User: How does this antibody Fv sit on its target, olivetolic acid cyclase from Cannabis sativa?

Starting design: VH: DVQLQESGPSLVKPSQTLSLTCSVTGDSIRSFLWSWIRKFPGNRLEYMGYVLNPTYAIYNPSLKSRISITRDTSKNQYYLDLNSVTTEDTATYYCANDGEGYWGQGTLVTVSA VL: DIVLTQSPATLSVTPGNSVSLSCRASQSIRDGLHWYQQKSHESPRLLIKFASESLSGIPSRFSGSGSGTDFTLSINSVETEDFGMYFCQQPFSWPFTFGGGTKLEIK

Target: MAVKHLIVLKFKDEITEAQKEEFFKTYVNLVNIIPAMKDVYWGKDVTQKNKEEGYTHIVEVTFESVETIQDYIIHPAHVGFGDVYRSFWEKLLIFDYTPRK

Here is the predicted structure of the unmutated complex.
């Protein structure tokens, strides 16, 4: 069962637009490195209906199963990404779900 | 188009440090995984390590105490230092962005007295 | 470390015939396997990533299959330009490792 891994995030105030672009370019490239990651999309909140919560960006990753998410979590490129970039975000919300119609 | 080019000495004496440079054109090393891979005589390949932009490096445990991979983003270059070499380190050394399939042409380094 | 065992070590083939190259992993790597070609005096060229995903510009006669521990690179109707070394490589678990290679040579 395909699983969508959603990351809703707020960057710290000091993080520049150039740094955000570096963050997403680096993250998206993980799809070329980490076998478990099947697809990646990201975007900025365009309607701002939850502006007071402070979240501004979303990432969506596709996995083939919940089990393969663990392969991604422990992968050295993902661990390294976290080591470098966890200082960029103030907070995250993470959902993992199986799409239904 | 991404291009990678290895440069450095072709002959190194035992116990010295092997130092190589990878020059990258057509893309910035800030955003991608950049690695060093070597091919021994007899066609055995070894993944030595990589640097993940901006400053994360990871090394093969077989080389951990001897290897350093660093970068200079202003020059768009990354580097391999392999300390205390022996004749067993004789190999063709490649720099690569192997996830994207870009490899340098390779440089043969011979370790010999 | 995950050991990748390639077989056969050498494969002799007449151009026009089809072949299969084998790579076996010492433990499951799911679909985390790449196939490289290296011709004499050239750098390795990535043909297939993640077991079956062909790169742009790779001839359609190359295809990959398998998952878990057993993987196959298939070459339909081998051409003279295909002779050389073929390596499998796993990007699944650190340290990343390569197979010992299969030499594809003219019969």

Model: It covers a mostly helical surface. With each chain numbered sequentially, heavy D27 pairs with target K25, heavy CDR2 lies over target G80, D83 and V84, and heavy E100 hydrogen-bonds to target N32. The light chain reaches target N32 to K38 and E67 to P76. All structures and binding effects here are computed, and none of these binders has been made or tested.

User: What does heavy S31A + light G32R do in the first round?

Model: Heavy S31 grazes target K25 and N29, and light G32 grazes target P35. The variant is predicted to bind worse, so the start remains the running best. No reliable pose emerges, which leaves the loss unexplained by contacts.

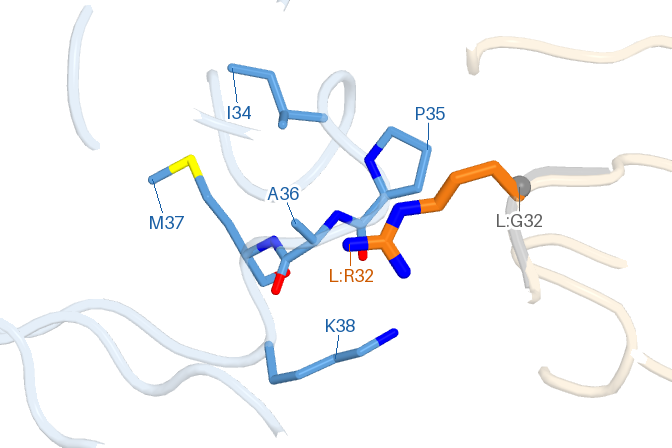
Light G32R, overlaid on the earlier pose near target I34 to K38, with the old residue gray, the new one orange and the target blue. In every panel, a dashed line is a polar contact in that particular model; some don't hold up in repeat predictions, and the text doesn't count them.

User: And heavy S31A alone?

Model: Replacing only that serine, at the fringe of target K25 and N29, improves predicted binding, and this becomes the running best. The alanine rests against target K25, and its backbone hydrogen-bonds to target T26. A methyl probably suits the lysine's hydrocarbon stem better than a hydroxyl does. This also points to light G32R as the previous round's problem.

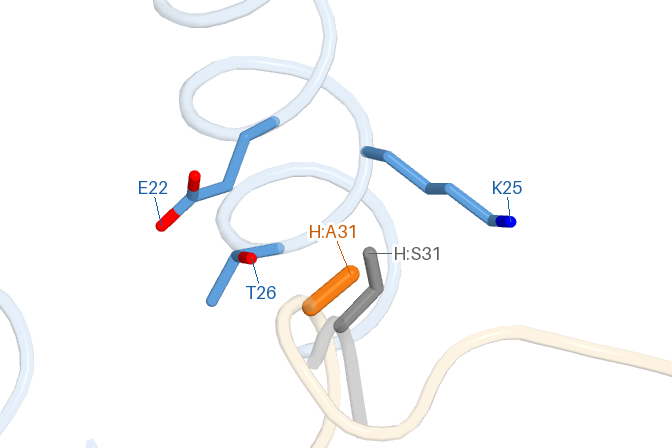
Heavy S31A beside target E22, K25 and T26.

User: What about heavy N53W + G99K?

Model: Heavy N53 lies against target V84, while heavy G99 just brushes target N32 and I33. Predicted affinity falls sharply, and neither replacement is kept. The variant has no dependable pose. Both residues grow considerably, so crowding is plausible at either site.

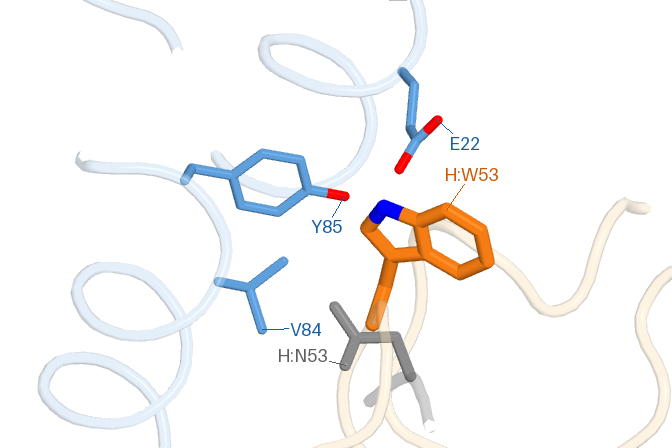
Heavy N53W, overlaid on the earlier pose near target E22, V84 and Y85.

User: How does heavy L33Y + light D31N fare?

Model: Heavy L33 touches target I33. Light D31 forms a salt bridge with target K38 but sits near the like-charged target E64. The pair is predicted to boost binding and joins the running best. The tyrosine reaches target L30, I33 and A77 and hydrogen-bonds to the backbone of target A77 and F81, while the asparagine only skims target P35. Broader packing or relief of repulsion could be responsible, and this round cannot separate them.

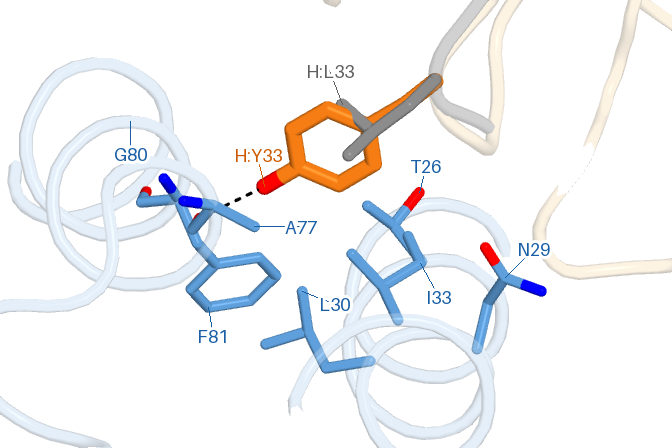
Heavy L33Y among target L30, I33, A77 and F81.

User: What happens with heavy G99S + light F50Y?

Model: Heavy G99 scarcely meets target N32 and I33, whereas light F50 covers target N32, I34 and P35. Predicted binding is greatly reduced, so both are dropped. The serine contacts target N32, and the tyrosine hydrogen-bonds to the target backbone from V31 to I33. However, heavy Y33 and heavy Y50 each lose a bond to the target backbone, and heavy R30 leaves target E22. The local gains may cost the fit elsewhere.

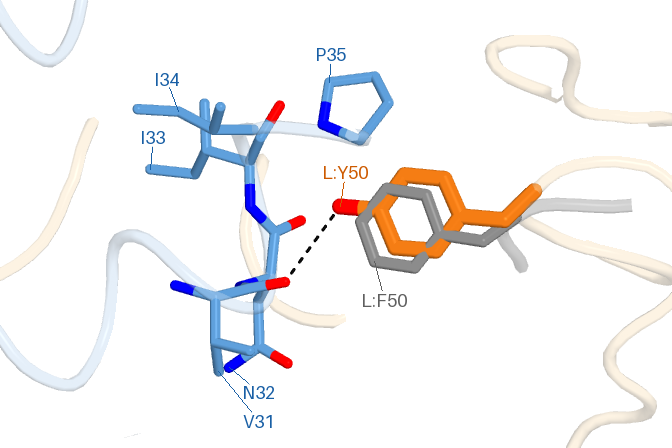
Light F50Y beside target V31 to P35.

User: And light F50L?

Model: With the ring over target N32, I34 and P35 replaced, predicted affinity is lower, and phenylalanine stays. Leucine retains only target P35, and heavy E100 loses a hydrogen bond to target N29. The smaller side chain probably cannot span this patch.

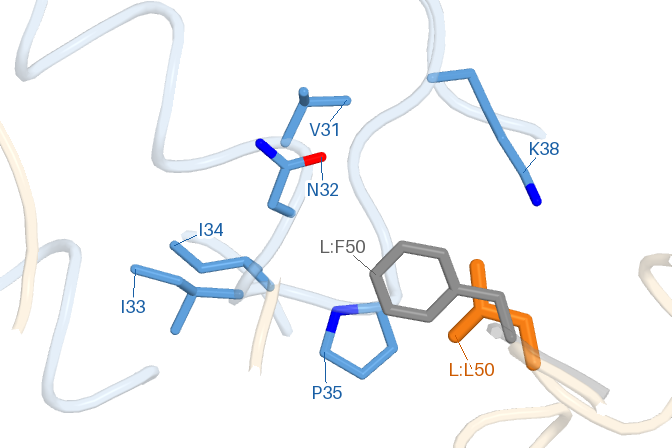
Light F50L near target N32, I34, P35 and K38.

User: What does light R30V do?

Model: In the running best, light R30 lies along target T68 and D71 and forms a salt bridge with the latter. The variant is predicted to bind much worse and is set aside. Valine hardly reaches target D71, suggesting that arginine's length, charge or both matter.

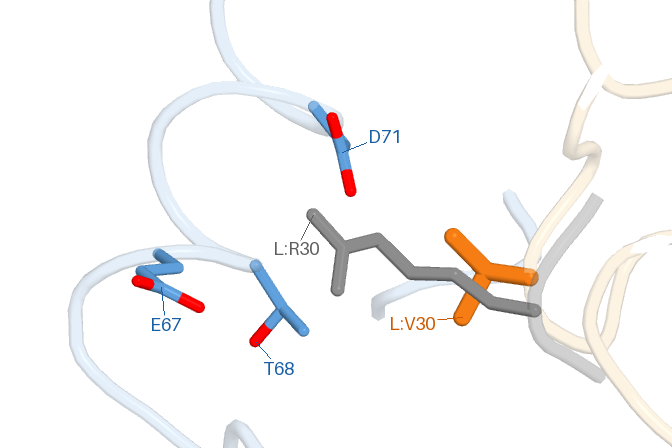
Light R30V facing target E67, T68 and D71.

User: How about heavy F32G + N53G?

Model: Heavy F32 leans on target K25 and N29, with its backbone bonded to target T26, and heavy N53 touches target V84. Predicted affinity rises substantially, making this the running best. Heavy G32 keeps the backbone bond, and heavy G53 only grazes target V84. Neighbours gain contacts: heavy A31 with target E22, heavy L52 with target G80, and heavy Y56 with target D83. Hydrogen bonds to target F81 and N29 disappear. Less bulk or greater backbone freedom may let the loops settle better, though neither glycine can be credited alone.

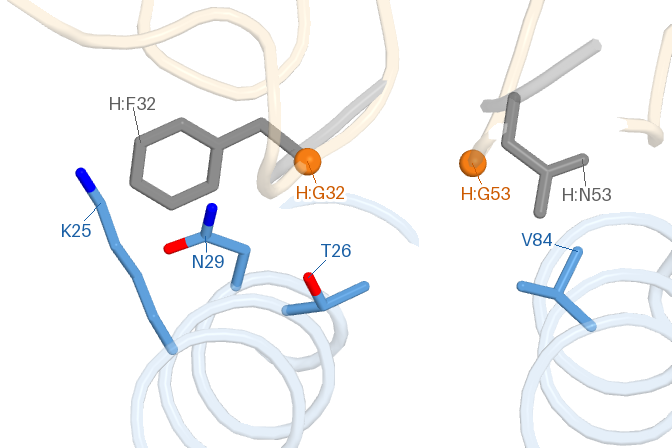
Heavy F32G + N53G with target K25, T26, N29 and V84.

User: What comes of heavy Y56R + light R30P?

Model: Heavy Y56 covers target G80, D83 and V84, and light R30 engages target T68 and D71. Predicted affinity is far lower, and the running best stands. There is no trustworthy pose to interpret, although proline cannot form arginine's salt bridge, and losing the tyrosine ring may also hurt.

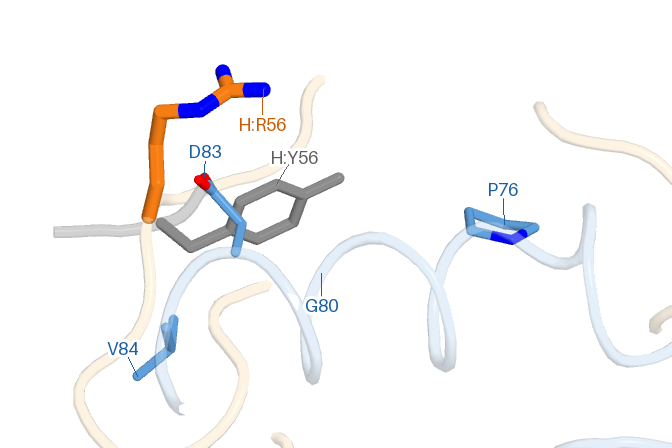
Heavy Y56R, overlaid on the earlier pose near target P76, G80, D83 and V84.

User: And heavy D27Y + light P91I?

Model: Heavy D27 makes a salt bridge with target K25, and the backbone of light P91 bonds to target H75. Together the replacements are predicted to diminish binding greatly, so neither carries forward. Tyrosine touches target K25 without the charge pairing. Isoleucine keeps the backbone bond and meets target P35, but light F92 loses that same residue and heavy R30 loses target E22. The missing salt bridge or a less rigid light loop could explain it.

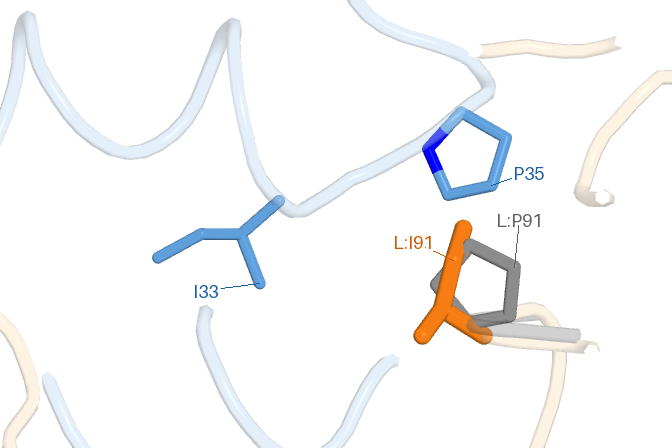
Light P91I near target I33 and P35.

User: What about heavy A31M + light F96L?

Model: Heavy A31 sits against target E22 and K25, and light F96 against target H75 and P76. Predicted binding is reduced, and the pair is discarded. Methionine reaches the same partners as alanine, while leucine has no lasting hold on the target. Heavy E100 also loses its bond to target N32. Removing the ring is a likely cause, but it is not isolated.

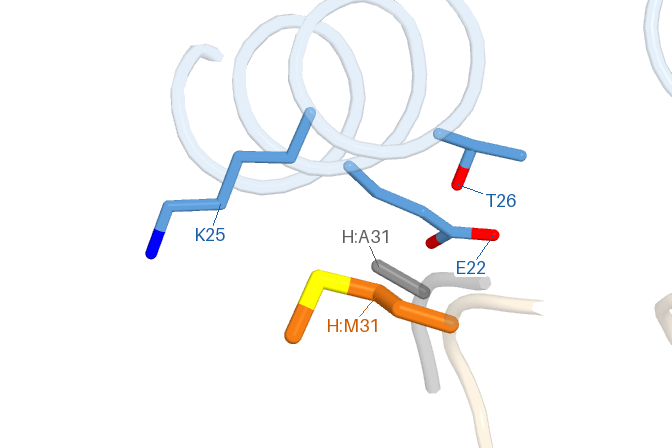
Heavy A31M beside target E22, K25 and T26.

User: How does heavy L52I turn out?

Model: Heavy L52 rests on target G80 and V84. Predicted affinity falls steeply, so leucine remains. Isoleucine touches the same residues, and the contacts do not explain the drop. Branching nearer the backbone might strain the loop.

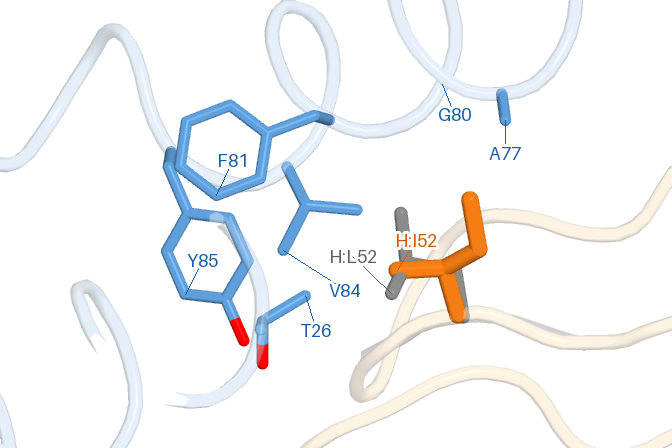
Heavy L52I near target G80, F81, V84 and Y85.

User: What does light R30Q + F50H do?

Model: Light R30 touches target T68 and pairs with target D71, while light F50 now spans target N32 to P35. This variant is predicted to bind far worse and is not kept. Glutamine offers target D71 only a neutral hydrogen bond. Histidine bonds to the backbone of target V31 but rests only against target P35. Both resemble the earlier single replacements at these sites, so lost charge and reduced coverage probably both contribute.

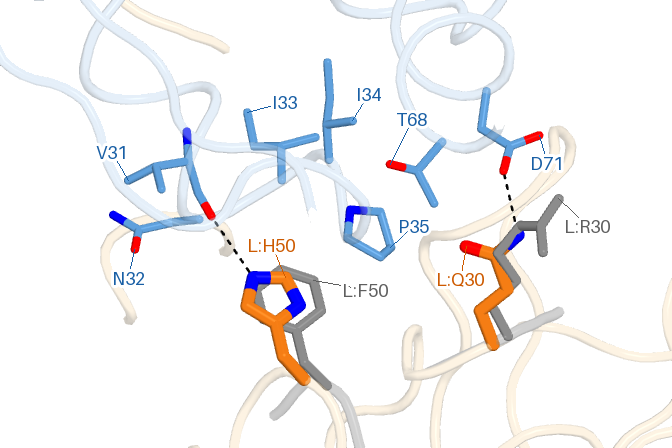
Light R30Q + F50H with target V31 to P35, T68 and D71.

User: And heavy T55R?

Model: Heavy T55 makes only glancing contact with target V84. Predicted binding is essentially unchanged, and the running best keeps threonine. Arginine hydrogen-bonds to the backbone of target D83, a gain perhaps offset by the cost of ordering a long, hydrated side chain.

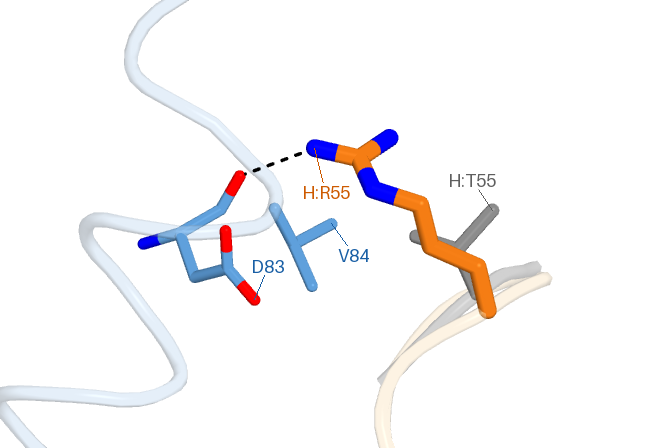
Heavy T55R beside target D83 and V84.

User: What happens with light R30Y + F96T?

Model: Light R30 holds target T68 and D71, and light F96 lies over target H75 and P76. Predicted binding is much reduced, and both are rejected. Tyrosine keeps target T68 but loses the salt bridge, and threonine finds no stable partner. Either loss may contribute.

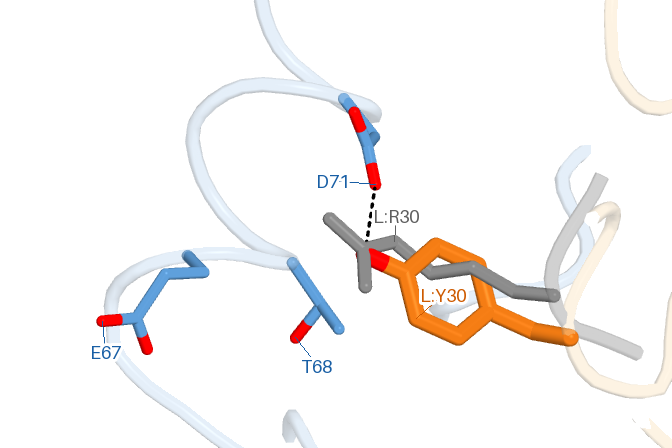
Light R30Y facing target E67, T68 and D71.

User: Which design is best overall?

Model: It carries heavy S31A + F32G + L33Y + N53G with light D31N. It is predicted to bind far better than the start, and its interface is modelled with confidence.

Final design: VH: DVQLQESGPSLVKPSQTLSLTCSVTGDSIRAGYWSWIRKFPGNRLEYMGYVLGPTYAIYNPSLKSRISITRDTSKNQYYLDLNSVTTEDTATYYCANDGEGYWGQGTLVTVSA VL: DIVLTQSPATLSVTPGNSVSLSCRASQSIRNGLHWYQQKSHESPRLLIKFASESLSGIPSRFSGSGSGTDFTLSINSVETEDFGMYFCQQPFSWPFTFGGGTKLEIK

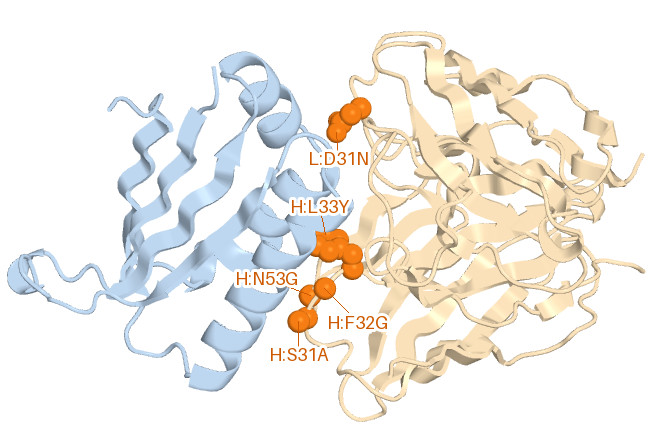
The final complex, with the target pale blue, the binder pale orange and the side chains that differ from the start as orange spheres.

User: So what does this target want from a binder?

Model: On the heavy chain, the predictions favor alanine at 31, against target E22 and K25, and glycines at 32 and 53, which are supported only as a pair. They favor tyrosine at heavy 33, reaching target L30, I33 and A77, in combination with a neutral asparagine at light 31. Over target G80 and V84, they prefer leucine at heavy 52 even to its isomer.

On the light chain, they favor a long, positive arginine at 30 for target D71 and phenylalanine at 50 across target N32 to P35. Evidence from paired replacements also suggests keeping the acid at heavy 27 for target K25, the ring at heavy 56 for target G80 to V84, and the ring at light 96 for target H75 and P76.

The predictions argue against removing the charge at light 30, shrinking those rings, or putting arginine at light 32, and less certainly against bulk at heavy 53 and 99. They also give little reason to chase extra hydrogen bonds at the expense of existing packing.